# Nanobody mutations against a VRR-NUC domain-containing protein

Target, the VRR-NUC domain-containing protein from Caldilineaceae bacterium: MPRRAAKVDANQNEIVRAIRDAYGPHTVLDLSAVGGGCPDLLIGVRGKNLFAELKTATGKLTNDQIHFHDRWQGQLCVARSLDEVLRIIEMETI

Starting nanobody, numbered sequentially along its chain: QVQLVESGGGLVQAGGSLRLSCAASGFSIENLNAAWYRQAPGKEREWVAAITGRGGRTRYADSVKGRFTISRDNAKNTVYLQMNSLKPEDTAVYYCNVLSRRGNIVTGDYWGQGTQVTVSA

The two are predicted to dock like this:
């Protein structure tokens, strides 16, 4: 399923830039083109790897995403804003 | 109704102590990561301290390390911030933040309304 229009894409680019600004250039990998319910980002900070699925405030997980989330046993988050992503990174990489 | 409520703020002289509490209702904080943030007038909200839900590991901002202690009491569904050796620059509204989870997945977070801490010289 393709990602939603430019607003979501602009938000994701802004989020990636902010993560790199806060934690360094090699801390986020864009996985949005992988498919199969794979989360949008892989974030590597302080020795931890965290998948992040980016959604709008009202966005729902697709069936493929639900399937991936149900099976994945590592760190994964669903985040709906830049501030939320940065908080989750800080608190999940202690 | 899901809610976080901070308390324990107030006016205190420099060198004094305060203990903040963040009581959760409508959900359990067990196994959830929690943090305290603060925001002084005209400044950005800044992280102060965090505690993991499992293992009780803690981290502190450099500006408060050695003076502040974050803790939790899961039986009381509450997170605490013990603030010692307070300085005027600690003056801010203090906010509690708790990550929400569904199983192993962080799904968002909860915020309290904040509690004012004012440290006079």
């Amino acid at each position: 399923m393709p990602r939603r229009a430019a607003k979501v894409d602009a938000n994701q680019n802004e989020i990636v830039r902010a993560i790199r600004d806060a934690y360094g250039p090699h801390t986020v990998l864009d996985l949005s083109a992988v498919g199969g319910g794979c989360p949008d980002l892989l974030i590597g900070v302080r020795g931890k790897n965290l998948f992040a699925e980016l959604k709008t405030a009202t966005g729902k997980l697709t069936n493929d995403q639900i399937h991936f989330h149900d099976r994945w046993q590592g760190q994964l988050c669903v985040a709906r804003s830049l501030d939320e992503v940065l908080r989750i990174i800080e608190m999940e990489t202690i | 109704q899901v809610q976080l409520v901070e308390s324990g703020g107030g006016l205190v002289q420099a060198g004094g102590s305060l203990r903040l509490s963040c009581a959760a209702s409508g959900f359990s904080i067990e196994n959830l990561n929690a943090a305290w943030y603060r925001q002084a007038p005209g400044k950005e909200r800044e992280w102060v301290a965090a505690i993991t839900g499992r293992g009780g590991r803690t981290r502190y901002a450099d500006s408060v390390k050695g003076r502040f202690t974050i803790s939790r009491d899961n039986a009381k569904n509450t997170v605490y911030l013990q603030m010692n050796s307070l300085k005027p620059e600690d003056t801010a509204v203090y906010y509690c933040n708790v990550l929400s989870r569904r199983g192993n997945i962080v799904t968002g977070d909860y915020w309290g309304q904040g509690t004012q801490v004012t440290v006079s010289a």

All structures and changes in binding described here were predicted, and none was measured.

1. Judged against the starting design, the first template, D109E conferred improved predicted binding. In CDR3, D109 formed a salt bridge with target R87 while lying near the like-charged target E84. Glutamate kept both relationships and also packed against E84, so its extra methylene probably gave a better fit to this helix. The mutation joined the template.

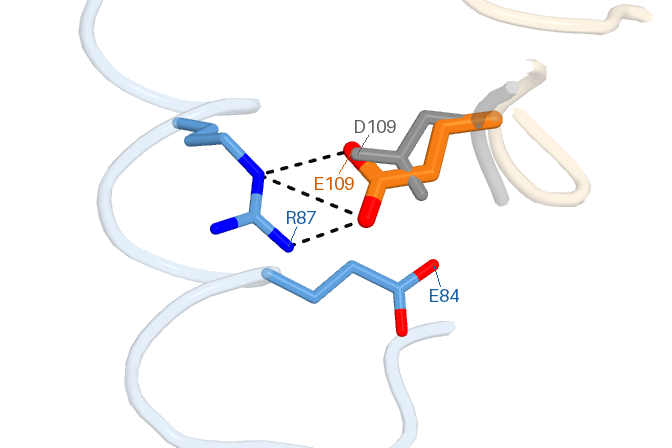
D109E beside target E84 and R87, with the old side chain in gray, the new one in orange and target residues in blue. Dashes in these pictures mark polar contacts in a single prediction; only those that persist from model to model count as bonds in the text.

2. Against the template, T107V likely won on predicted binding. Threonine and valine at this CDR3 position both only grazed target V78. Binder N104 regained a hydrogen bond to the backbone of target G74, but the contacts did not clearly explain the gain. V107 was carried forward.

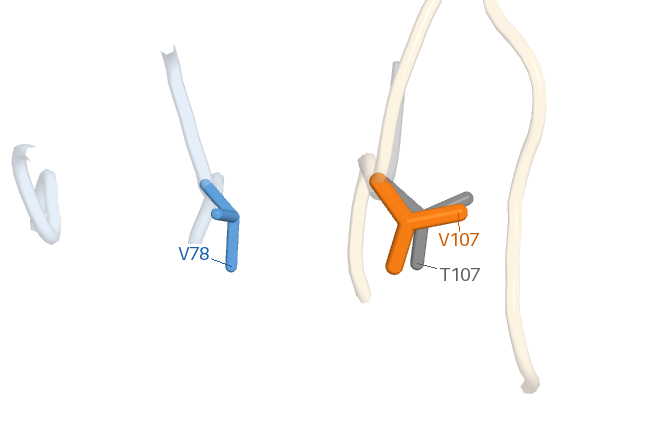
T107V beside target V78.

3. Under A35L, predicted binding was far worse. A35 in CDR1 rested against target M91, whereas the leucine variant could not be placed reliably on the target. The space beside M91 was probably too tight for leucine. The template kept alanine.

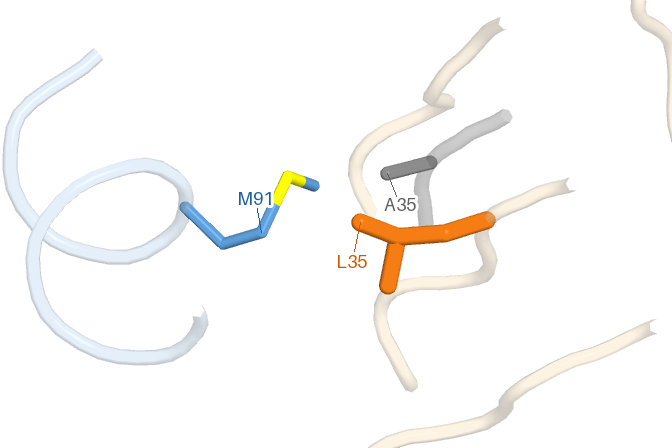
A35L beside target M91.

4. The binder with N31G, R54D and I105V was a stronger predicted hit than the template. Positions 31 in CDR1 and 54 in CDR2 made no lasting target contact before or after. In CDR3, valine kept isoleucine's packing against target H69 and L76 and added C77, perhaps by sitting closer to that strand. Binder R57 and N97 gained packing against target I94 and M91, respectively, while binder L99 lost target I88. No single mutation could be credited, and all three entered the template.

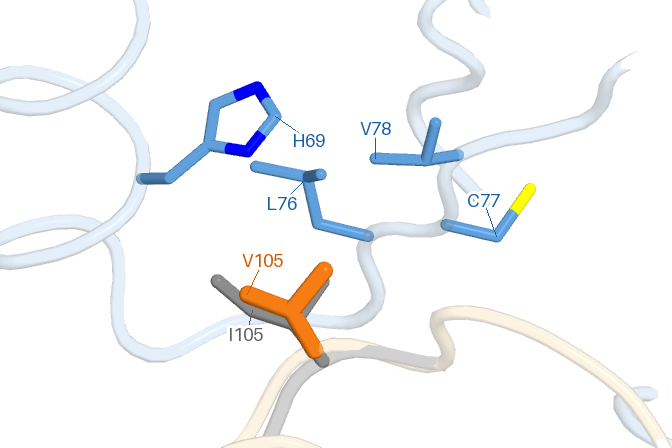
I105V with target H69, L76, C77 and V78.

5. N33H, I51F and V98M were flagged for a possible loss of predicted affinity. At position 33 in CDR1, histidine kept the hydrogen bond to target E92 and the packing against M91, but lost asparagine's hydrogen bond to the M91 backbone and its contact with I94. Positions 51 in CDR2 and 98 in CDR3 were marginal to the interface throughout. Packing also shifted elsewhere, with binder A50 and R57 leaving target I94. The lost hydrogen bond was a plausible contributor, and the set was dropped.

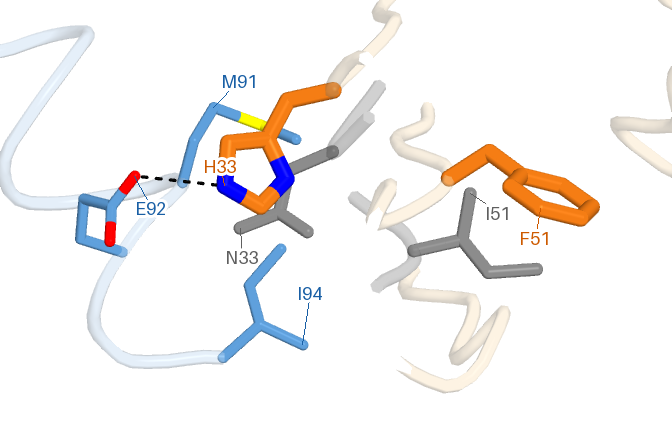
N33H and I51F with target M91, E92 and I94.

6. By the model's reckoning, the variant with T52P, R59L and N97R was a far weaker binder than the template. In CDR2, T52 had packed against target I94, and R59 against target R46 and I94, while N97 in CDR3 had met target M91. The variant had no dependable bound structure. Proline may have distorted CDR2, or arginine crowded M91, but the effects could not be separated. None was kept.

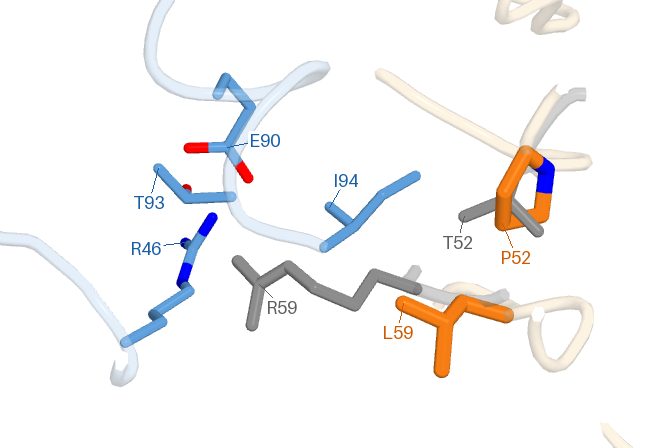
R59L and T52P with target R46, E90, T93 and I94.

7. Judged against the template, G108Y conferred greatly diminished predicted binding. This CDR3 glycine brushed target E84, and tyrosine found no consistent contact. So small a contact change explained little, though the loop may have needed glycine's backbone freedom. G108 stayed.

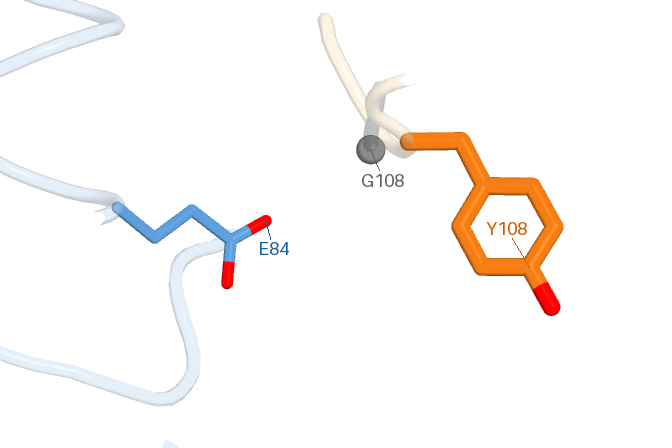
G108Y beside target E84.

8. Against the template, T52F likely lost on predicted binding. Phenylalanine kept threonine's contact with target I94 and also reached M91. However, binder N33 lost its hydrogen bond to the M91 backbone, and binder A50 and R57 came away from I94, with A50 shifting to M91. The ring appeared to displace its neighbours and was not retained.

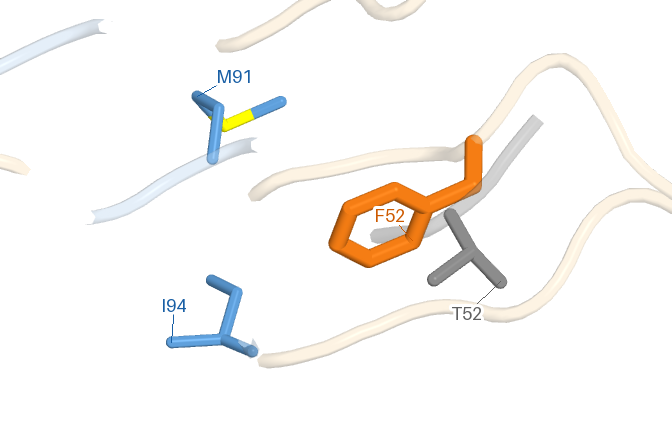
T52F with target M91 and I94.

9. Under R59E, modelled binding was far worse. Binder R59 lay near target R46, so reversing its charge might have replaced repulsion with attraction. Yet glutamate formed no salt bridge and lost the R46 packing, keeping only target I94. Binder N97 also lost target M91. Arginines can stack their flat guanidinium groups despite their like charges, which may explain the value of the original pair. R59 remained.

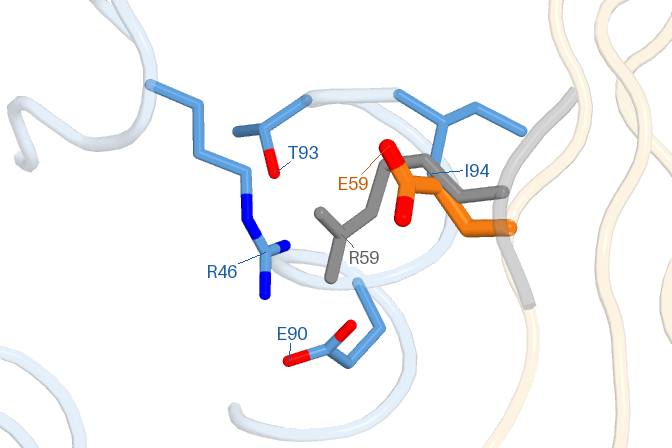
R59E with target R46, E90, T93 and I94.

10. The binder with T52S, R57K and G108R was a weaker predicted hit than the template. Lacking threonine's methyl group, S52 scarcely reached target I94. In CDR2, K57 still packed against I94 but lost arginine's hydrogen bond to its backbone and sat near the like-charged target K48. R108 made no stable contact in place of glycine's faint one. Any of the three could have contributed, and all were discarded.

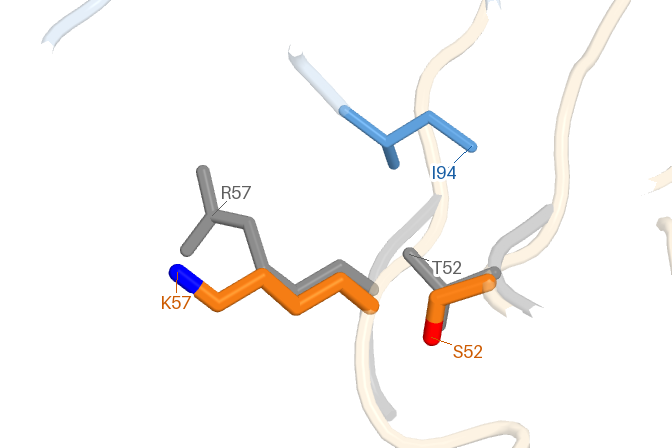
R57K and T52S beside target I94.

11. N33D, V105I and V107T were flagged for a possible large loss of predicted affinity. D33 gave up asparagine's hydrogen bonds and packing and put a negative charge near target E92. The other two mutations restored starting residues, with I105 losing target C77 and T107 losing a faint contact with target E84. Binder N97 and L99 also lost target M91 and E92, respectively. Charge repulsion probably compounded the reversions, and the template was unchanged.

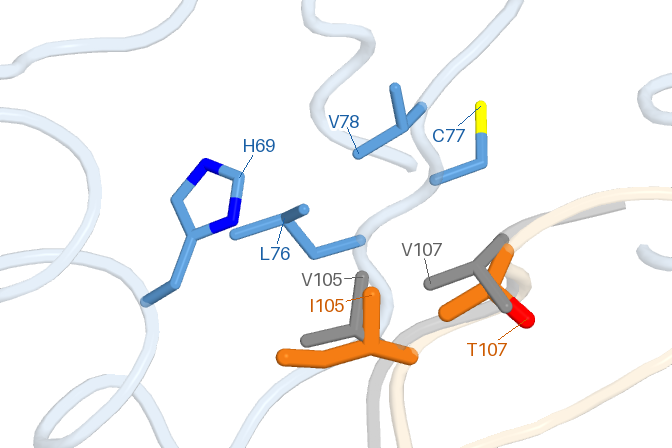
V105I and V107T with target H69, L76, C77 and V78.

12. By the model's reckoning, the variant with A50T, R59T and R102G was a weaker binder than the template. In CDR2, T50 added target M91 to alanine's contact with I94, but T59 kept only I94 and no longer reached target R46. Position 102 in CDR3 had no steady partner either way. Binder R57 lost its hydrogen bond to I94, and binder N97 its packing against M91. The missing R46 contact echoed step 9, though it was not isolated here. The set was not adopted.

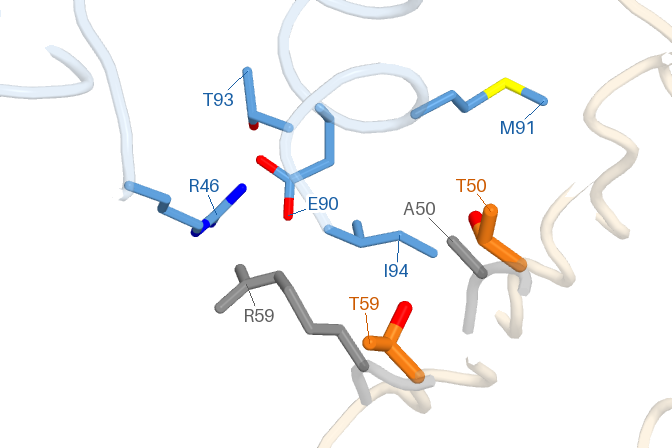
R59T and A50T with target R46, E90, M91, T93 and I94.

13. Judged against the template, I51T conferred essentially no change in predicted binding. Both side chains only skimmed target I94, suggesting that this position contributed little to the interface. The template kept I51.

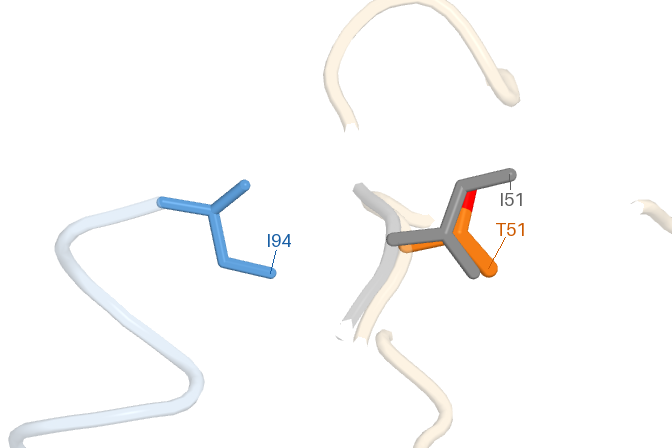
I51T beside target I94.

14. Against the template, R59Y likely lost on predicted binding, and by a wide margin. Tyrosine held target I94 but lost R46. The rest of CDR2 loosened too, as A50 and T52 stopped packing against I94 and R57 lost its hydrogen bond there. An aromatic ring seemed a poor substitute for arginine, which stayed.

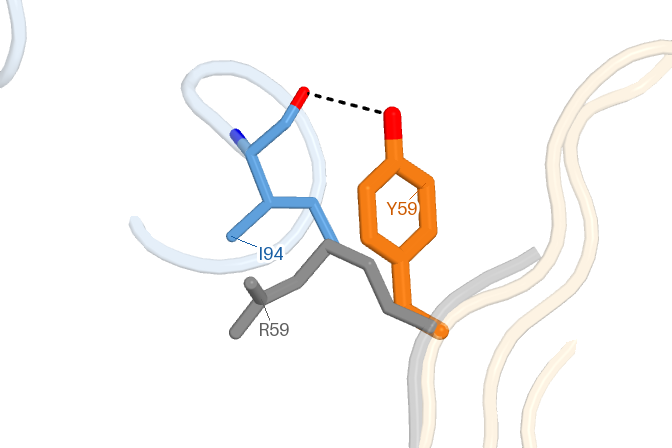
R59Y beside target I94, with the old binder laid onto the new pose.

15. Under N104L, predicted binding was about the same. This CDR3 position traded a hydrogen bond to the backbone of target G74 for packing against target Q73. The two contacts were apparently of similar worth, and N104 was retained.

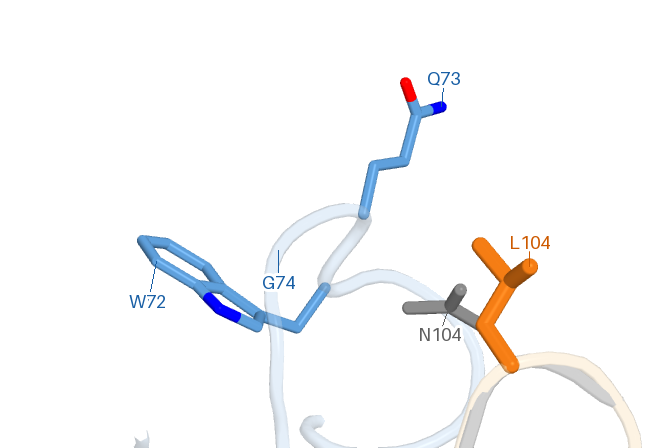
N104L with target W72, Q73 and G74.

16. The binder with A35V, R59W and R102D was a far weaker predicted hit than the template. V35 still packed against target M91, position 102 still had no regular contact, and binder L99 gained target I88. Tryptophan kept target I94 but lost R46, like every replacement of R59 that gave a reliable structure. That loss was a likely contributor, although crowding at position 35 could not be excluded. None was carried forward.

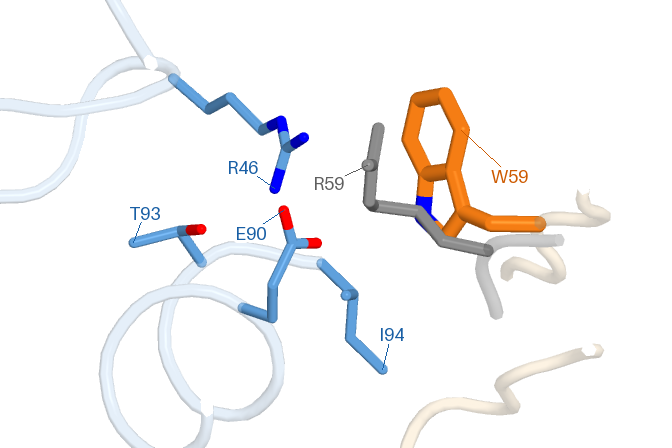
R59W with target R46, E90, T93 and I94.

The best design was the template from step 4, carrying N31G, R54D, I105V, T107V and D109E. It was predicted to bind far better than the start, with a confidently modelled interface.

Final sequence: QVQLVESGGGLVQAGGSLRLSCAASGFSIEGLNAAWYRQAPGKEREWVAAITGDGGRTRYADSVKGRFTISRDNAKNTVYLQMNSLKPEDTAVYYCNVLSRRGNVVVGEYWGQGTQVTVSA

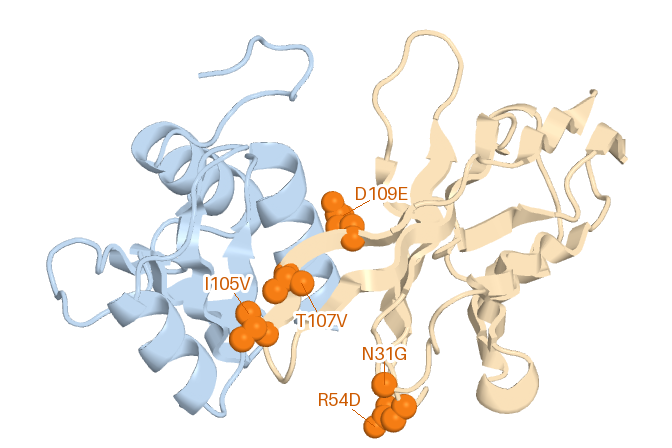
The final complex, with the target in pale blue, the binder in pale orange and side chains that differ from the start as orange spheres.

Overall, the predictions favored compact binder residues around target M91 and I94: A35, A50, T52 and a neutral N33 that hydrogen-bonded to M91 and E92. They also favored arginine at 59, against target R46, and probably at 57, against the I94 backbone. In CDR3, the preferred design placed valines at 105 to 107 along the target's L76–V78 strand, with V106 pairing backbone to backbone. Binder R101 and E109 formed salt bridges with target E92 and R87, while framework Y37 and W111 packed against R87. Binder positions 51 and 104 each tolerated a substitution. The predictions argued against bulk at 35, 52 or 108, a negative charge at 33, and every tested replacement of R59.